# Reshaping a nanobody against a fibronectin type III domain

The surface covered in this design exercise was a patch of β-strands and neighbouring loops on a fibronectin type III domain-containing protein from *Tenacibaculum ovolyticum*. It offered the binder, a nanobody (VHH), a mixture of small polar, hydrophobic and charged side chains. All structures and binding outcomes described here were computed, not measured.

Target sequence: MKKIFYLFIFILSISCSNNSEELTDPKDNGGDSVIITDNSSGSTTCHKPHNLEVQNPTTNSTTCTWGDNNNSQLFNIEYGIRGFTLGNGTRVSAGSRYKEITGLNNSTEYDFYVRANCGGDLYSEWQGPHSFVTN

Starting nanobody: QVKLQESGGGLVQPGGSLRLSCASSVPISSLYPMGWYRQAPGKQRELVAGIASNGGKFYADSVKGRFTISRDDAKNTVFLQMNSLTTEDTAVYYCNADTSDEEGDVPYWGQGTQVTVSS

Predicted starting complex, target first:
Amino acid sequence: MKKIFYLFIFILSISCSNNSEELTDPKDNGGDSVIITDNSSGSTTCHKPHNLEVQNPTTNSTTCTWGDNNNSQLFNIEYGIRGFTLGNGTRVSAGSRYKEITGLNNSTEYDFYVRANCGGDLYSEWQGPHSFVTN
Amino acid sequence: QVKLQESGGGLVQPGGSLRLSCASSVPISSLYPMGWYRQAPGKQRELVAGIASNGGKFYADSVKGRFTISRDDAKNTVFLQMNSLTTEDTAVYYCNADTSDEEGDVPYWGQGTQVTVSS
Repeated sequence: MKKIFYLFIFILSISCSNNSEELTDPKDNGGDSVIITDNSSGSTTCHKPHNLEVQNPTTNSTTCTWGDNNNSQLFNIEYGIRGFTLGNGTRVSAGSRYKEITGLNNSTEYDFYVRANCGGDLYSEWQGPHSFVTN
Repeated sequence: QVKLQESGGGLVQPGGSLRLSCASSVPISSLYPMGWYRQAPGKQRELVAGIASNGGKFYADSVKGRFTISRDDAKNTVFLQMNSLTTEDTAVYYCNADTSDEEGDVPYWGQGTQVTVSS
């Protein structure tokens, strides 16, 4: 039986202010122009995740992790063979700032992307790709 | 349907230790990754530690070296051993689990257990 219910909450926010649009510059090592306090008058802002990493790869799995500057409890992840076009990979959800991906091929390069879901169909832009290789 | 119940919180002095338990109403082999979050008053809920189905563990930088996550599949329980506690560790600690349902990986949360570090 499926149920798709989660959710929260929100908190938030009302008027608008600016900018969640971040022009991330790769040379900046993870661009942090994100705003951490978001209780003000601006429009609702949904900041994209940061510090994408993988941990504990095996021959057929890995755990993806990331940072989040929103009050989100939900994320989308899309992954695929290295170089895949976003939109054409495998999409999964996470209720945490990490997600275990299984069913991978060994000795294979992959990319993943992640975005926050800030509630009410408000999504951040995708962050990525972040590449990894299985054992 | 899945119920997670935390226990083991309480009042402890700085430098002390506590061990939290998260008991699951279903086999935890079907719940992965599992982890611990905490929320102090006025702050966002933050990841503290997690454990993947392959046994891999990850920790927030603020707790590395002091906290250890572990699991006992036969008892359907995940543990968080917390050593060298400081007042900054005061928070409600929540157990969390995910499922592998592709259409909706809906997280499950426990109700939380209070940890207070105070002299």

Residues are numbered sequentially along each chain, without an antibody numbering scheme. Each variant carried one swap in the binder and was compared with the incumbent, the best design up to that point. The starting nanobody was the first incumbent, although it could not be placed reliably on the target.

## 1. P33V

The first swap replaced proline with β-branched valine in CDR1. With the starting placement uncertain, no target partners could be assigned to P33. The P33V variant showed reduced predicted binding and was set aside. Its placement was also uncertain, so contacts could not explain the decline.

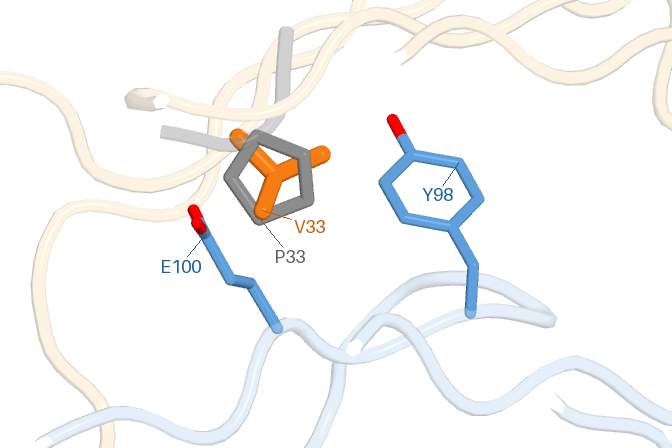
P33V near the target's Y98 and E100, with the old side chain in gray, the new one in orange and target residues in blue. Throughout, dashed lines are the polar contacts of just the one model drawn; a bond that most other predictions lack is treated as absent in the text.

## 2. D98A

The binder's D98, in CDR3, likewise had no assignable partners. Scoring D98A suggested better binding, and this variant became the incumbent. The nanobody now took up a defined position, with A98 just grazing the target's G95. So faint a contact seemed unlikely to account for the gain. More plausibly, removing a carboxylate let CDR3 approach the target without burying a charge.

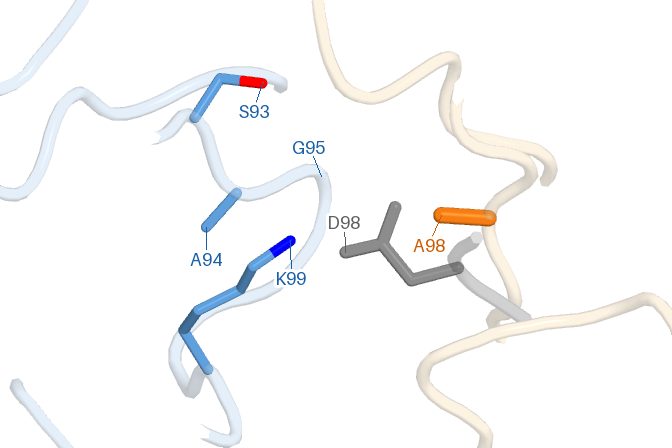
D98A with the target's S93, A94, G95 and K99.

## 3. P107G

In the incumbent, P107 of CDR3 rested against the target's L74 and G95. Applied to this binder, P107G was predicted to be highly detrimental, and proline was retained. The variant had no dependable placement. Glycine removed both a nonpolar ring and a restraint on the backbone, either of which could have helped seat the loop.

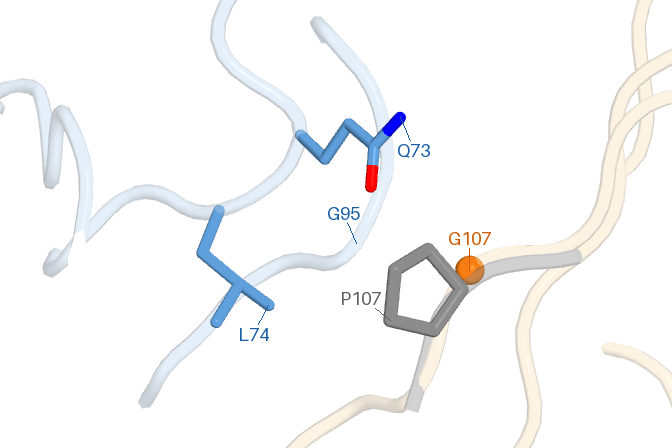
P107G with the target's Q73, L74 and G95.

## 4. D105S

D105 of CDR3 lay against the target's S93 and A94. It made a backbone hydrogen bond to S93, a hydrogen bond to the backbone of G95 and a salt bridge with K99. Checked computationally, D105S looked like a downgrade and was dropped. The binder's position became uncertain again. Serine, shorter and neutral, could not supply the salt bridge, which suggested that this carboxylate helped anchor CDR3.

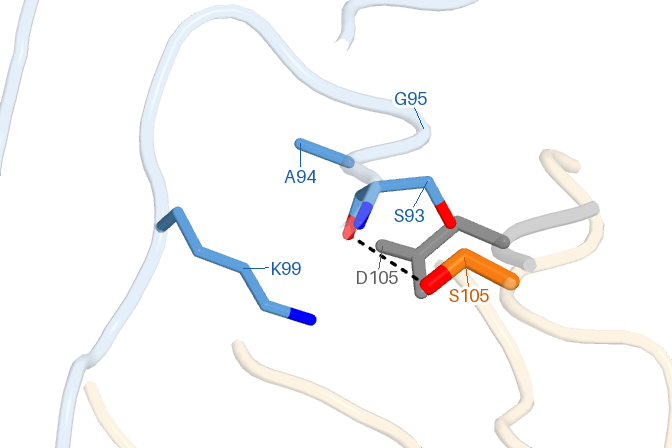
D105S with the target's S93, A94, G95 and K99.

## 5. G35H

G35, at the end of CDR1, formed a backbone hydrogen bond to the target's Y98. With G35H, the binder was expected to bind much less strongly, so glycine stayed. No reliable complex emerged. An imidazole ring probably needed more room than this close approach allowed.

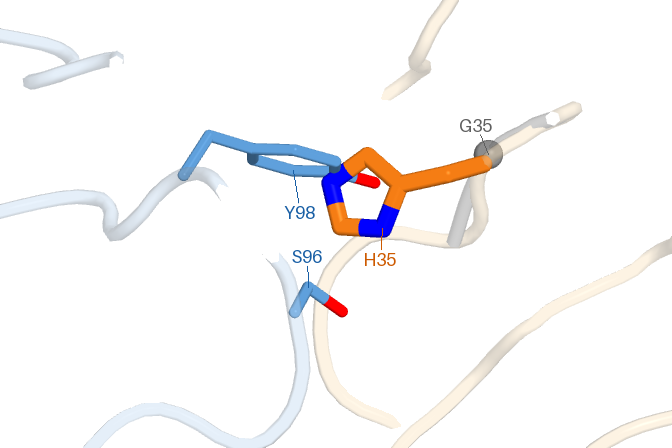
G35H laid onto the earlier design's pose, with the target's S96 and Y98.

## 6. K57R

K57 in CDR2 met the target's N56 through a backbone hydrogen bond. The K57R variant showed essentially unchanged predicted binding and was not adopted. R57 kept that bond, and elsewhere the binder's L47 gained contact with the target's T65. A main-chain interaction would be expected to tolerate an exchange between long, basic side chains.

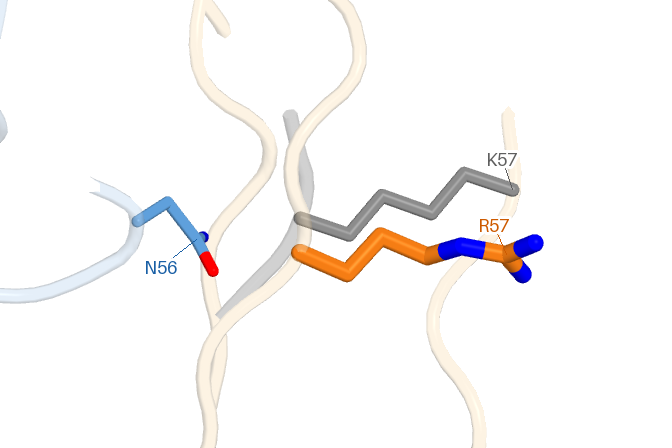
K57R with the target's N56.

## 7. A52P

A52 in CDR2 only brushed the target's T63 and E100. Scoring A52P suggested much better binding, and it joined D98A in the incumbent. The proline ring settled against the target's Y98 and E100. New backbone hydrogen bonds linked the binder's I51 to the target's Y98 and the binder's G56 to the target's N56, while the bond from G35 disappeared. Proline probably filled space that alanine had left open and held CDR2 in a shape suited to the surface.

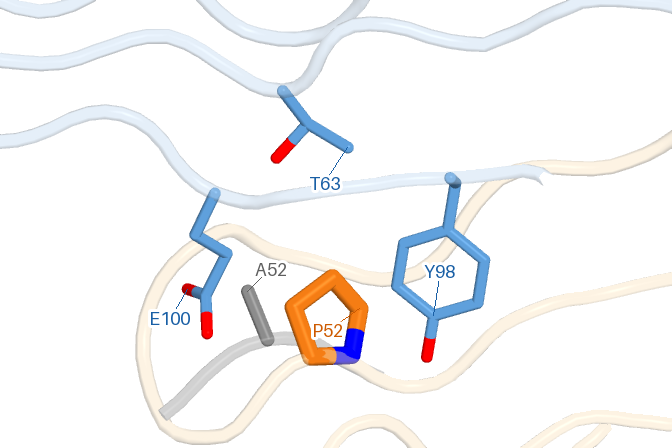
A52P with the target's T63, Y98 and E100.

## 8. F58L

F58 of CDR2 spread across the target's Q55, T63, T65 and Y98. The F58L swap was predicted to be detrimental and was rejected. Leucine kept the other partners but no longer reached T65. A broad, flat aromatic ring apparently covered this stretch of sheet better than a smaller, branched side chain.

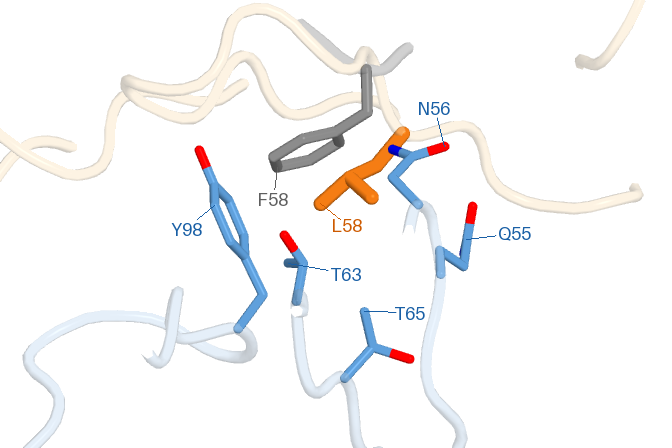
F58L with the target's Q55, N56, T63, T65 and Y98.

## 9. S53D

S53 in CDR2 hydrogen-bonded to the target's E100 through both backbone and side chain. In the calculations, S53D looked like a severe downgrade, and the incumbent stood. The variant could not be positioned with confidence. Aspartate was probably too large a substitute for the hydroxyl donor, and repulsion from E100 may have added to the cost.

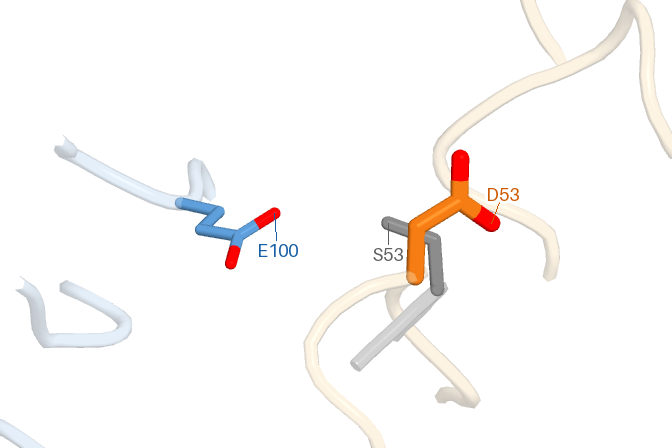
S53D with the target's E100.

## 10. P107I

The binder's P107, still lying against the target's L74 and G95, was next exchanged for isoleucine. The resulting binder was expected to bind far less strongly and was discarded. As with glycine, no trustworthy placement remained. Hydrophobicity alone therefore seemed insufficient, pointing to proline's compact shape or its restraint of the backbone.

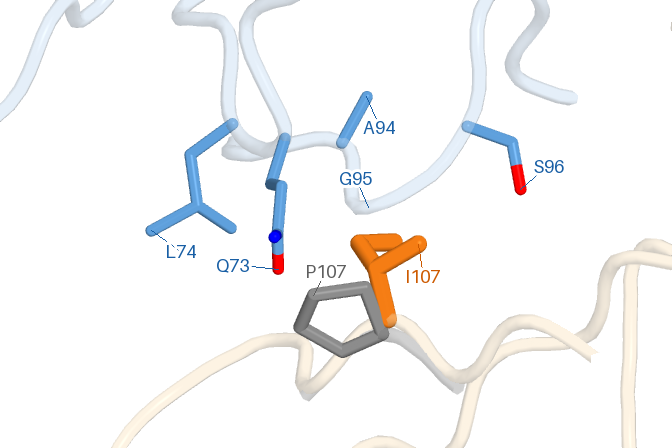
P107I laid onto the earlier design's pose, with the target's Q73, L74, A94, G95 and S96.

## 11. P33G

By this stage, P33 of CDR1 sat against the target's S96 and Y98. The P33G variant showed greatly improved predicted binding and became the incumbent, retaining D98A and A52P. G33 formed a backbone hydrogen bond to the target's S96, while the binder's L47 lost contact with the target's Y98. Removing the ring probably let the main chain draw closer, an opportunity that valine would not have offered.

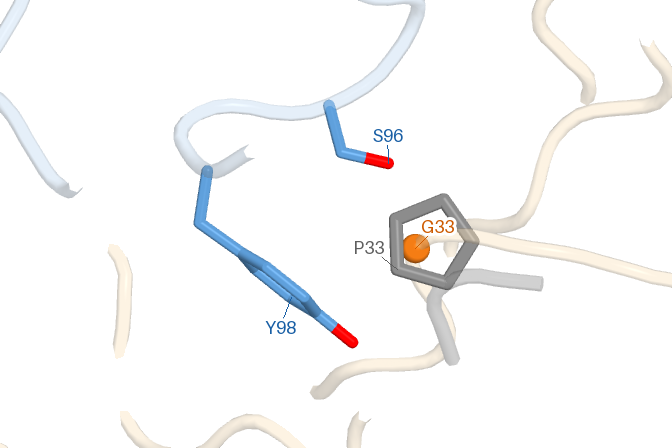
P33G with the target's S96 and Y98.

## 12. N54S

N54 in CDR2 made a backbone hydrogen bond to the target's E100. Scoring N54S suggested about the same binding, so asparagine remained. S54 hydrogen-bonded to E100 through its side chain, but the neighbouring S53 lost its bonds to that residue. The loop appeared to have traded one way of engaging the glutamate for a comparable one.

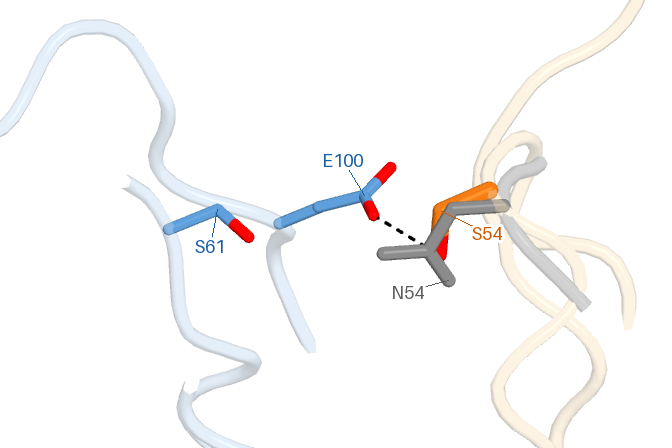
N54S with the target's S61 and E100.

## 13. P107G

Glycine was tried again at binder position 107, where proline now contacted the target's Q73 as well as L74 and G95. In this background too, P107G was predicted to be highly detrimental and was not kept. The complex again became uncertain. The gains in CDR1 and CDR2 apparently could not compensate for losing this proline.

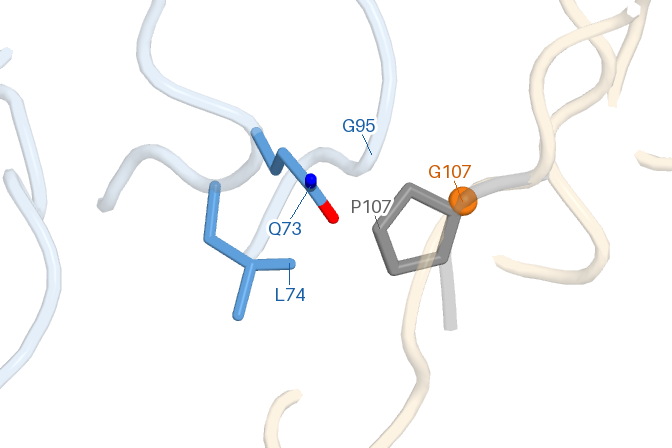
P107G laid onto the earlier design's pose, with the target's Q73, L74 and G95.

## 14. S53K

The binder's S53, still hydrogen-bonded to the target's E100, was replaced with lysine. When modelled, S53K looked like a major downgrade, and serine stayed. No credible placement was found, even though lysine's charge complemented the glutamate. Since both aspartate and lysine had fared badly, size and hydrogen-bond geometry probably mattered more than the sign of the charge.

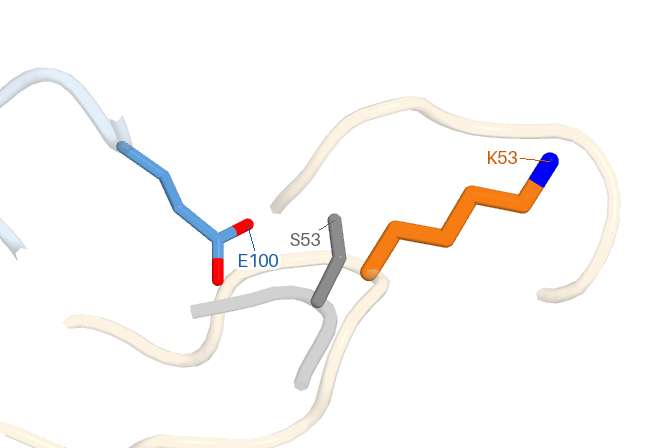
S53K with the target's E100.

## 15. E103R

E103 in CDR3 had no persistent partner on the target. With E103R, the binder was expected to bind about as strongly, and the incumbent was left unchanged. Arginine found no lasting contact either. The position probably faced solvent, where even a charge reversal mattered little.

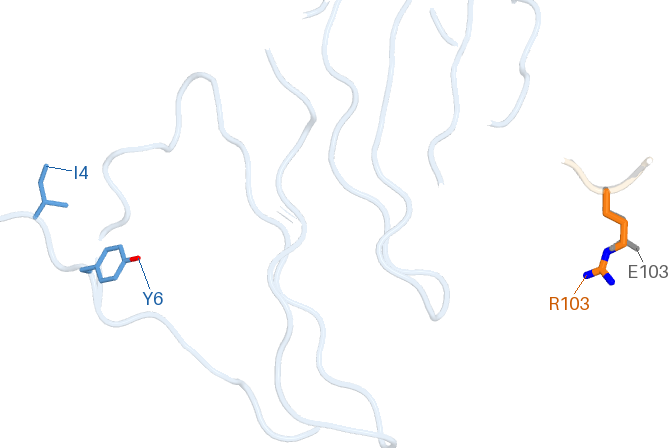
E103R with the target's I4 and Y6.

## 16. G33F

The binder's G33, with its backbone hydrogen bond to the target's S96, was changed to phenylalanine. The G33F variant showed sharply reduced predicted binding and was rejected. F33 lay against the target's Y98, but the bond to S96 was gone and the nanobody had adopted a different pose. Together with the valine and proline results, this suggested that the site favored having no side chain.

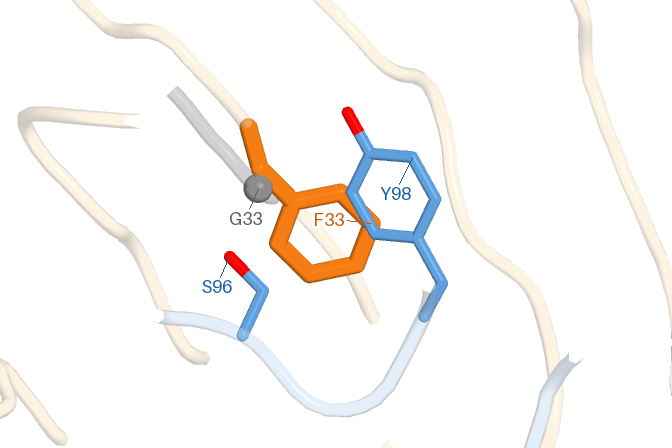
G33F with the target's S96 and Y98, the old binder laid onto the new pose.

## The best design and what the target wants

The best design combined D98A, A52P and P33G. It was predicted to bind far better than the starting nanobody, with a confidently modelled interface.

Final nanobody: QVKLQESGGGLVQPGGSLRLSCASSVPISSLYGMGWYRQAPGKQRELVAGIPSNGGKFYADSVKGRFTISRDDAKNTVFLQMNSLTTEDTAVYYCNAATSDEEGDVPYWGQGTQVTVSS

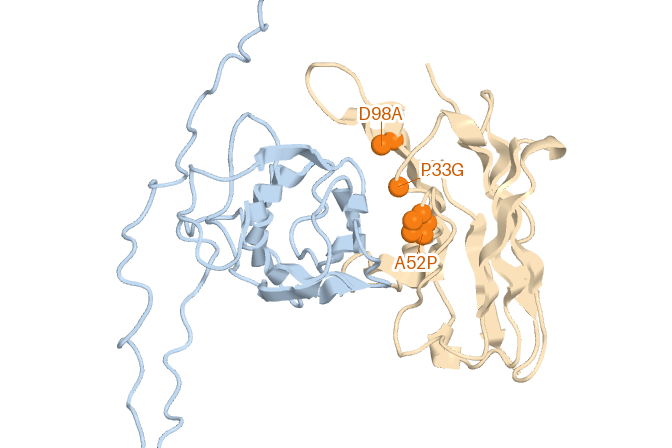
The final complex, with the target in pale blue, the binder in pale orange and side chains that differ from the start as orange spheres.

The predictions favored a close fit along the target's S93 to E100 stretch. In CDR1, this meant glycine at 33, bonded to the target's S96, and glycine rather than histidine at 35. In CDR2, it meant proline at 52 against the target's Y98 and E100, a small hydroxyl at 53 for E100, and an aromatic ring at 58 across the sheet. In CDR3, it meant small, neutral alanine at 98, aspartate at 105 for the target's K99, and proline at 107 beside the target's L74 and G95.

The binder's framework residues Y37, R45 and L47 gathered around the target's R97, and the binder's N96 engaged the target's G95 and S96, but none of these positions was varied. Binder positions 54, 57 and 103 tolerated the swaps tried. The predictions argued against bulk at 33 or 35, charged replacements at 53, a smaller side chain at 58, restoring the acid at 98, removing it at 105, or giving up the proline at 107.